The target is a TerB family tellurite resistance protein from Bacteroidales.

Target sequence: MLTQNQKIAFTSILIEMANADGLIDARECVAVKKILSSLGVDNETFLLAREIPLPLAIDVMENASTEGKIFLAKKLVEVIDADEKVADTEIALLNAVAHRLKIDSYFK

Starting nanobody, numbered sequentially along the chain: QVQLQESGGGLVQAGGSLRLSCVASGRGANPDVAVWFRQAPGKERKFVAAILGDDTSYAESVKGRFTISRDNAKNTVHLQMNSLKPEDTAVYYCHSLDLSTRQKYWGKGTQVTVSS

The predicted pose of the binder on its target:
């Protein structure tokens, strides 16, 4: 279960992943919207998530449960895989997030 | 109609301290997130510190030296800057989101100059 600040941070990290190479693919956008809908993320949470800096979002997620961190990483992979192409910037961001949250062994 | 006013900048010797303030006033002046950025001459604006509720984050270059805090009763965000270095010289900007109007606000900035 994610706290309200963790939902904001989660959403911020997803948006950063979808925009990692400066271009948002329509299929990635659909994937992000489906994930946010399933979490009940409202428009105010989304707007705030767009405005917080990535370092704050990662620091907030460091306090999440292990299950919450793994859930984030799985959703990041879903966004990366949405358009069948994987940018180096997306992989770098995924690896950095997994390392910071100490879950990188889950993806080996 | 959130208005942001930064204060507390100035000239200080290396190793010294300054306390910056960002006062939010106007209707709906109680942003949930506040961020400090800084911009040195000829450089891009860089993240310094942020606060969201009780959660804080800092740029690596300032971690352990700077502390962000919030006084909700006075709608004020502070940046306590200790052990200042010449590379901290910049204009410091306060940034916030007014959720009621969905508007982003930047203050006009306050100059911090750290002499060696």

Every structure and every effect on binding described here comes from computation, not experiment.

## Round 1: L99->F and K104->S

Problem: Is the nanobody predicted to bind worse after L99->F and K104->S than the starting design, our first template?

Solution: No, it is predicted to bind better. In CDR3, L99 reaches only the target's L48, whereas the larger F99 also meets I8, T45, A49 and I52, plausibly covering more hydrophobic surface. S104 trades lysine's salt bridge with target E51 for a hydrogen bond, and binder H95 gains one to E51 too. Both mutations enter the template, which changes only when a variant beats it.

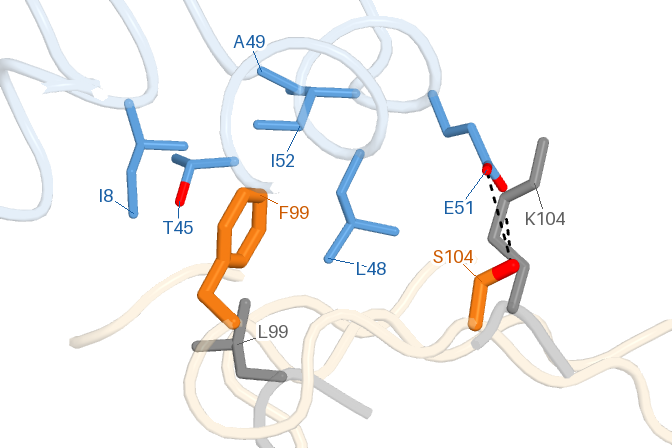
L99->F and K104->S by target I8, T45, L48, A49, E51 and I52, with old side chains gray (overlaid on the new pose), new ones orange and target residues blue. The close-ups each come from a single predicted structure, whose polar contacts are dashed; the text follows the consensus of the predictions, so the two can differ.

## Round 2: S57->A and F99->L

Problem: Is the S57->A, F99->L variant expected to be a poorer binder than the template?

Solution: Yes, a poorer one. Alanine lacks the hydroxyl that lets CDR2's S57 hydrogen-bond to target D59 and the backbone of P55. L99 keeps only I8 and L48, and binder D55 ends up near the like-charged D59. Any of these could contribute.

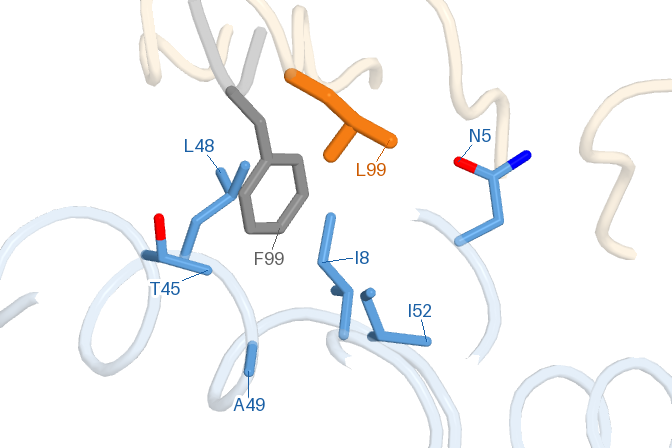
F99->L by target I8, T45, L48, A49 and I52.

## Round 3: G53->R and F99->L

Problem: How would G53->R with F99->L change the modelled interaction?

Solution: It would weaken it greatly, leaving no reliable pose. G53 in CDR2 only grazes target N5. Arginine may be too bulky there, or the loop may need glycine's flexibility, though the phenylalanine is also gone.

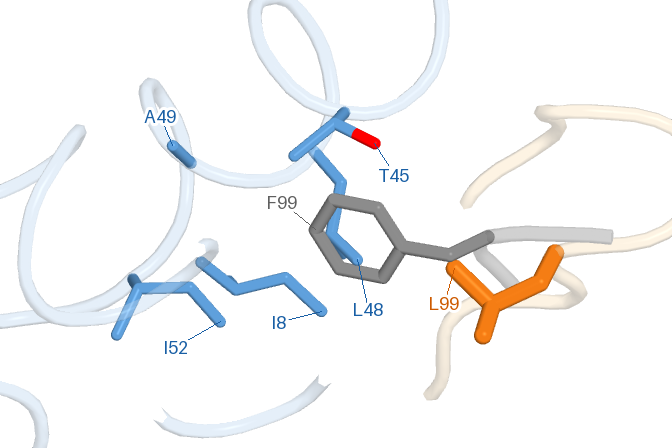
F99->L near target I8, T45, L48, A49 and I52.

## Round 4: D55->N and F99->L

Problem: Assume D55->N and F99->L are introduced. Is binding predicted to drop?

Solution: Yes, it is predicted to drop. Like D55, the neutral N55 touches target V60 and hydrogen-bonds to N63, and it adds bonds to D59. But binder S57 loses its hydrogen bonds and position 99 covers less surface, which may outweigh the gain.

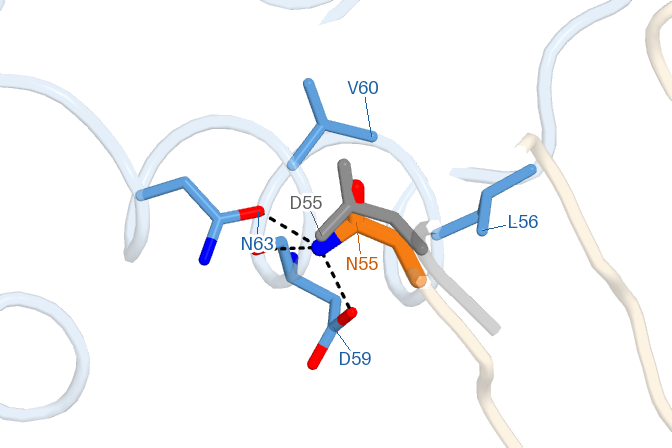
D55->N by target L56, D59, V60 and N63.

## Round 5: L97->M and F99->L

Problem: Does the L97->M, F99->L variant gain or lose predicted affinity?

Solution: It loses predicted affinity. In CDR3, M97 keeps leucine's contacts with target L48 and E51 but swaps I52 for L47, while L99 reaches only E44 and L48. Binder R102's salt bridge to D42 and D55's hydrogen bond to N63 also disappear, so the cost may be spread across the interface.

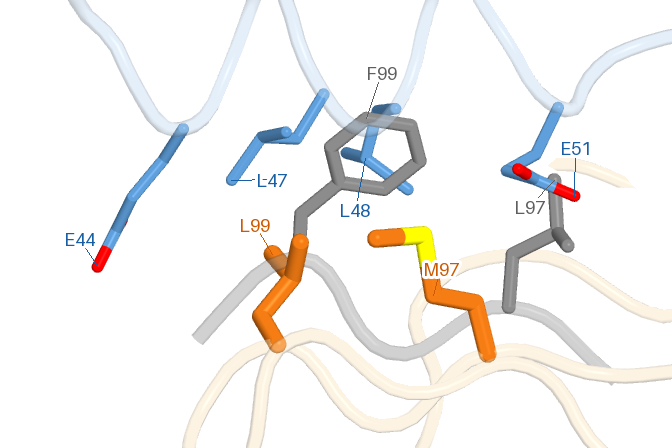
L97->M and F99->L by target E44, L47, L48 and E51, with the old binder overlaid on the new pose.

## Round 6: T56->Q and F99->L

Problem: Relative to the template, would T56->Q with F99->L be expected to raise or lower binding?

Solution: Lower it sharply, most likely, and the pose becomes uncertain. T56 in CDR2 hardly meets target L56 and D59, so its contacts don't explain this. Losing threonine's branched side chain might alter the loop, compounding the loss of F99.

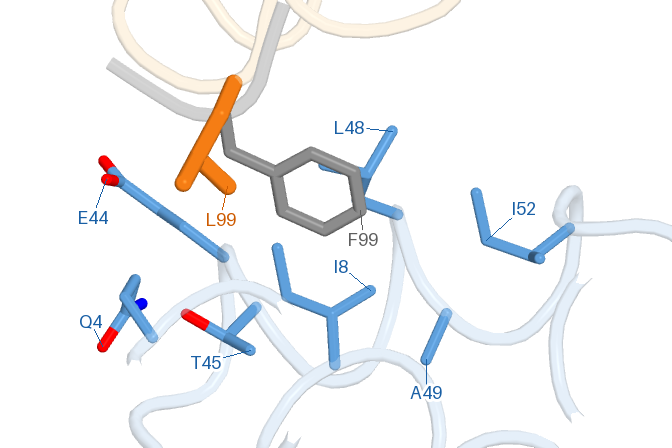
F99->L near target I8, T45, L48, A49 and I52.

## Round 7: L52->T and F99->Y

Problem: Is the nanobody predicted to bind worse after L52->T and F99->Y?

Solution: Yes, far worse, with no trustworthy pose. L52 in CDR2 rests against target N5 and L56, and threonine is shorter and more polar. Tyrosine brings a hydroxyl to F99's largely hydrophobic patch. Either could be the trouble.

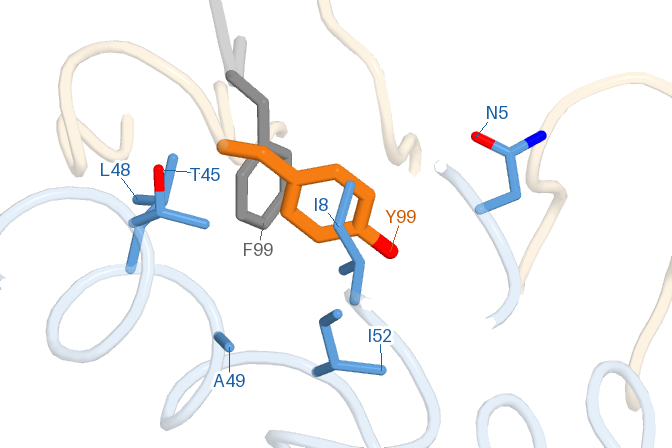
F99->Y by target I8, T45, L48, A49 and I52, with the variant overlaid on the earlier pose.

## Round 8: D55->F and R102->L

Problem: Is the D55->F, R102->L variant expected to be a poorer binder than the template?

Solution: Yes, much poorer, and it cannot be placed with confidence. In the template, D55 hydrogen-bonds to target N63, while CDR3's R102 forms a salt bridge with D42 and a hydrogen bond with T45. Hydrophobic side chains can supply none of these.

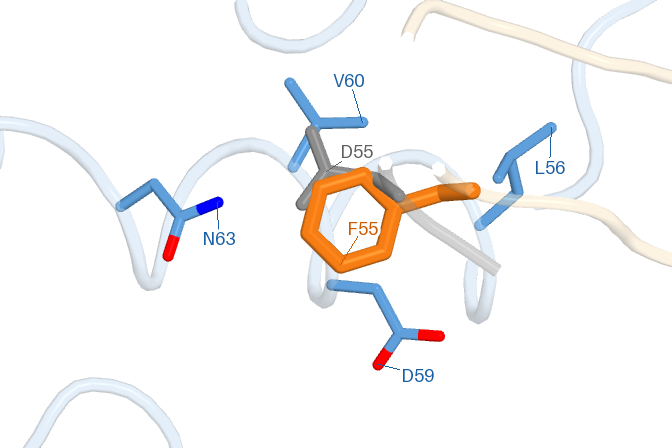
D55->F near target L56, D59, V60 and N63.

## Round 9: A50->L and I51->D

Problem: How would A50->L with I51->D change the modelled interaction?

Solution: It would weaken it severely, and no convincing pose emerges. CDR2's small A50 sits against target L56, where leucine may not fit. I51 makes little contact, but this position usually faces a nanobody's core, where a charge could disturb the fold.

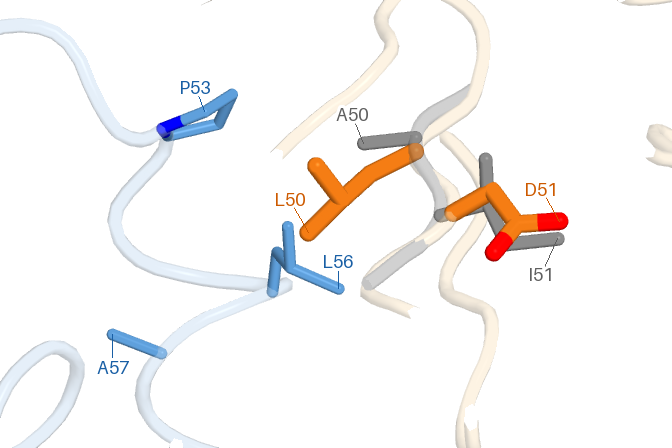
A50->L and I51->D by target P53, L56 and A57, with the variant overlaid on the earlier pose.

## Round 10: L52->A and H95->G

Problem: Assume L52->A and H95->G are introduced. Is binding predicted to drop?

Solution: Yes, steeply, and the model cannot settle on a pose. Alanine removes most of the side chain that meets target N5 and L56. Glycine removes H95's hydrogen bond to target E51 and may loosen the base of CDR3.

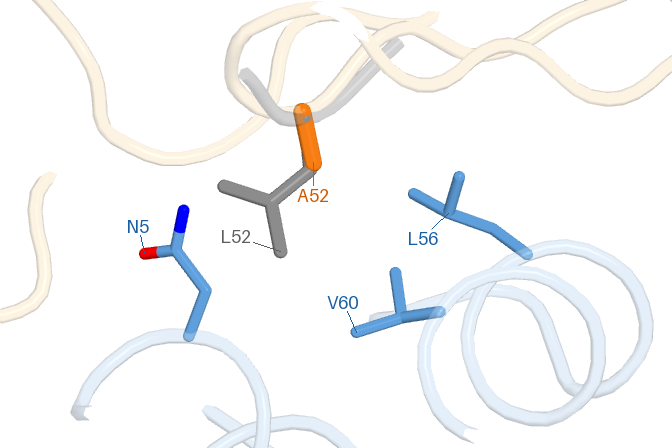
L52->A by target N5, L56 and V60, with the variant overlaid on the earlier pose.

## Round 11: V35->L and L52->Y

Problem: Does the V35->L, L52->Y variant gain or lose predicted affinity?

Solution: It loses a great deal of predicted affinity and has no dependable pose. V35 in CDR1 already touches target P53, and L52 touches N5 and L56. Enlarging both may crowd the interface.

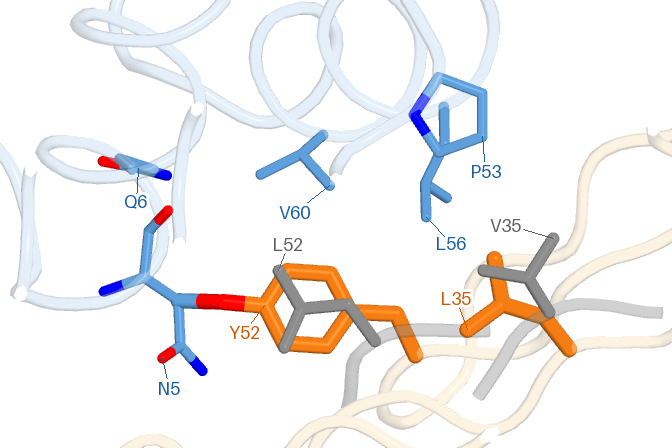
V35->L and L52->Y near target N5, P53, L56 and V60.

## Round 12: L52->M and D98->N

Problem: Relative to the template, would L52->M with D98->N be expected to raise or lower binding?

Solution: Raise it, most likely. M52 keeps leucine's contacts with target N5 and L56 and adds I8 and V60, suggesting that a long, flexible chain suits this hydrophobic spot. CDR3's position 98 only brushes target L48 before and after, though shedding a charge could help against this acidic target. Both mutations join the template.

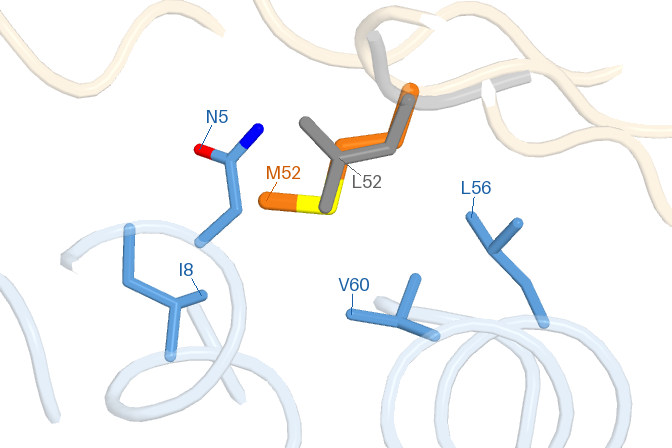
L52->M by target N5, I8, L56 and V60.

## Round 13: G53->D and D55->N

Problem: Is the nanobody predicted to bind worse after G53->D and D55->N than the template?

Solution: Yes, it is predicted to bind worse. D53 gains a hydrogen bond to target N5, and N55 keeps the one to N63. However, binder V35, F47 and A50 lose contacts with target P53, P55 and L56, respectively. The new bond may come at the price of that hydrophobic fit.

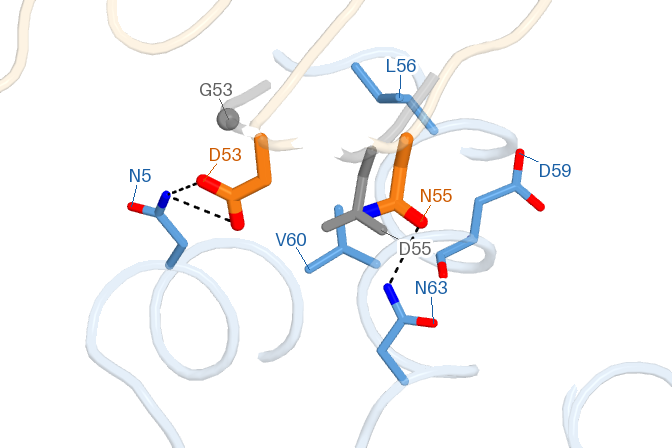
G53->D and D55->N by target N5, D59, V60 and N63.

## Round 14: N98->D and F99->L

Problem: Is the N98->D, F99->L variant expected to be a poorer binder than the template?

Solution: Yes, a far poorer one. Both mutations restore starting residues. Position 98 still only skims target L48, while L99 gives up T45, A49 and I52. That lost coverage is the visible explanation, although the restored charge may matter too.

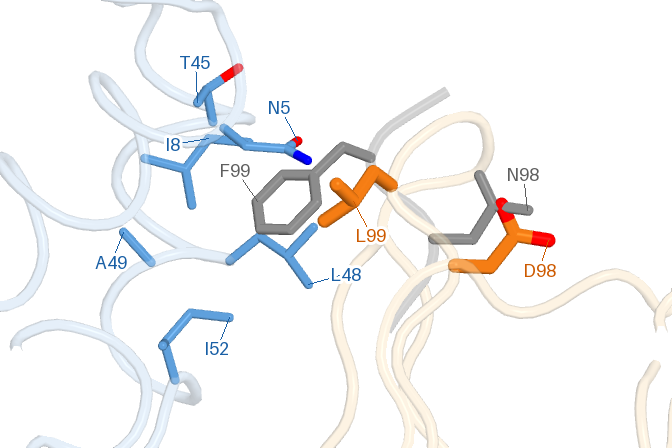
N98->D and F99->L by target I8, T45, L48, A49 and I52.

## Round 15: M52->Y and L97->F

Problem: How would M52->Y with L97->F change the modelled interaction?

Solution: It would weaken it drastically, leaving the pose unresolved. M52 fits against target N5, I8, L56 and V60, and L97 against L48 and E51. Rigid rings may be too bulky for one or both sites.

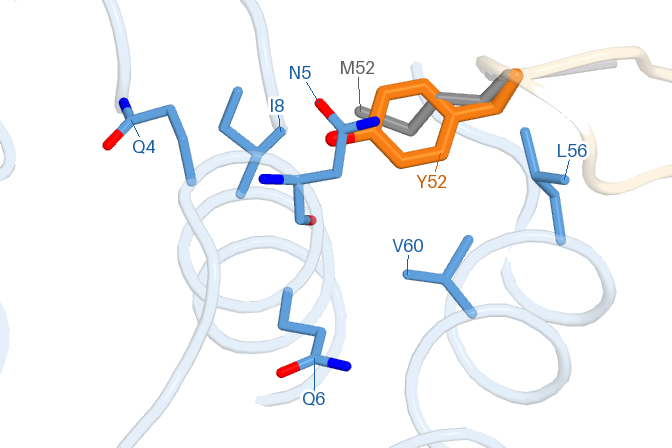
M52->Y by target N5, I8, L56 and V60, with the variant overlaid on the earlier pose.

## Round 16: S57->L and R102->L

Problem: Assume S57->L and R102->L are introduced. Is binding predicted to drop?

Solution: Yes, by a wide margin. L57 touches target P53, P55 and L56 but cannot make serine's hydrogen bonds. L102 touches E44 and T45 but forfeits arginine's salt bridges with D42 and E44. Binder V35, F47 and A50 also lose contacts. The new nonpolar contacts seem a poor substitute.

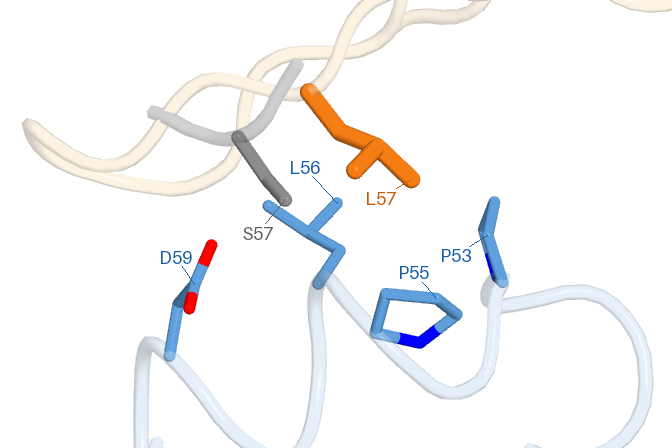
S57->L by target P53, P55, L56 and D59.

## Round 17: M52->T and D55->N

Problem: Does the M52->T, D55->N variant gain or lose predicted affinity?

Solution: It loses predicted affinity heavily, with no credible pose. N55 preserves the bond to target N63 in other variants, so suspicion falls on threonine, which probably lacks methionine's reach toward target I8 and V60.

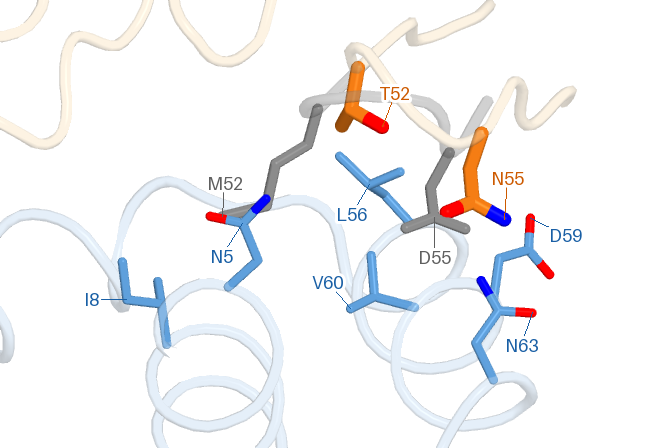
M52->T and D55->N near target N5, I8, L56, V60 and N63.

## Round 18: M52->I and T56->N

Problem: Relative to the template, would M52->I with T56->N be expected to raise or lower binding?

Solution: Lower it considerably, most likely. The binder's I52 keeps target N5 and L56 but misses I8 and V60, while N56, like threonine, makes little contact. The pose shifts, and F99 loses target T45, A49 and I52. A change in CDR2 thus appears able to unseat CDR3.

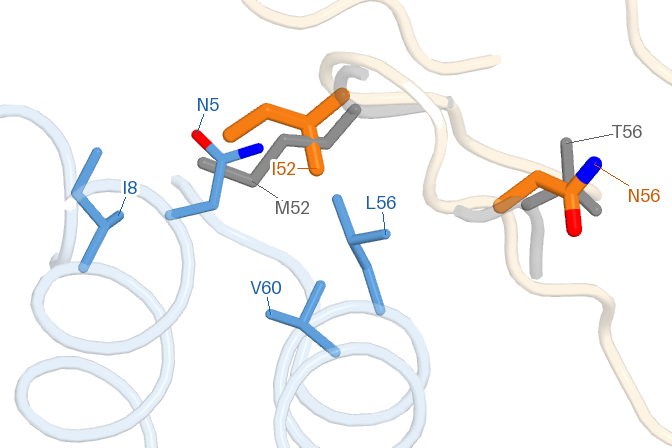
M52->I and T56->N by target N5, I8, L56 and V60.

## Round 19: L97->Y and R102->L

Problem: Is the nanobody predicted to bind worse after L97->Y and R102->L?

Solution: Yes, much worse, and its placement is unreliable. Tyrosine may crowd L97's site against target L48 and E51, while L102 cannot form salt bridges with target D42 and E44.

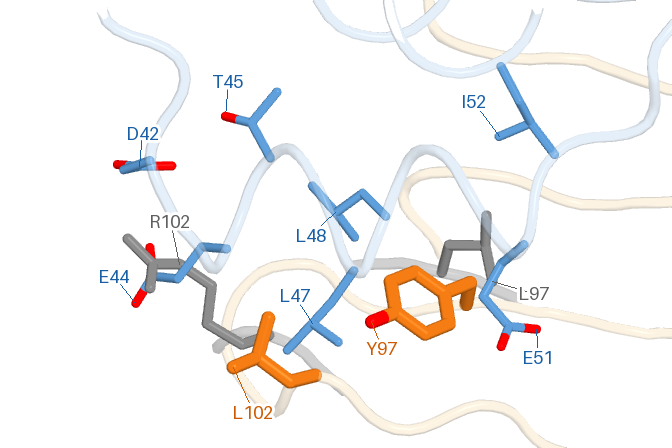
L97->Y and R102->L near target D42, E44, L48 and E51.

## What the target wants

The best design comes from round 12 and carries L52->M, D98->N, F99 from L99->F, and K104->S. It is predicted to bind far better than the start, with a moderately confident interface.

Final sequence: QVQLQESGGGLVQAGGSLRLSCVASGRGANPDVAVWFRQAPGKERKFVAAIMGDDTSYAESVKGRFTISRDNAKNTVHLQMNSLKPEDTAVYYCHSLNFSTRQSYWGKGTQVTVSS

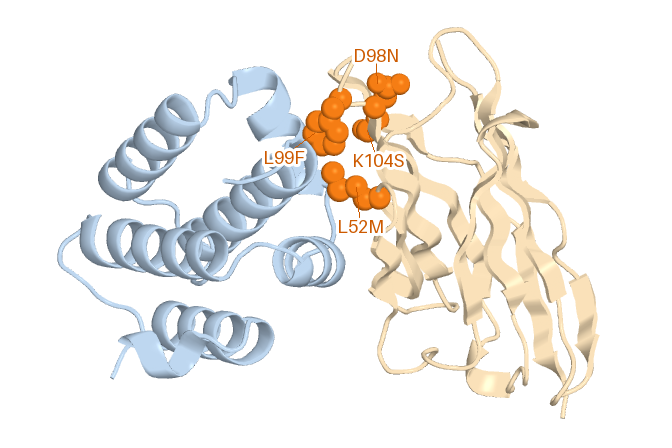
The final complex, with the target pale blue, the binder pale orange and side chains that differ from the start as orange spheres.

Mutations always come in pairs here, so preferences at single positions are inferences. The predictions favor two hydrophobic anchors on the target's helices: phenylalanine at binder 99, against I8, T45, L48, A49 and I52, and methionine at binder 52, against N5, I8, L56 and V60. Modestly sized V35, A50 and L97, with framework F47, complete the fit against target L48, P53, P55 and L56.

Around these, the predictions favor polar partners: R102 for the target's acidic D42 and E44, H95 and S104 for E51, S57 for D59 and the P55 backbone, and D55 for N63.

They disfavor variants with leucine or tyrosine at binder 99, short, branched or aromatic replacements at 52, rings at 97, or nonpolar residues at 55, 57 and 102. Binder I51, G53 and T56 also look best left alone, despite how little they touch the target.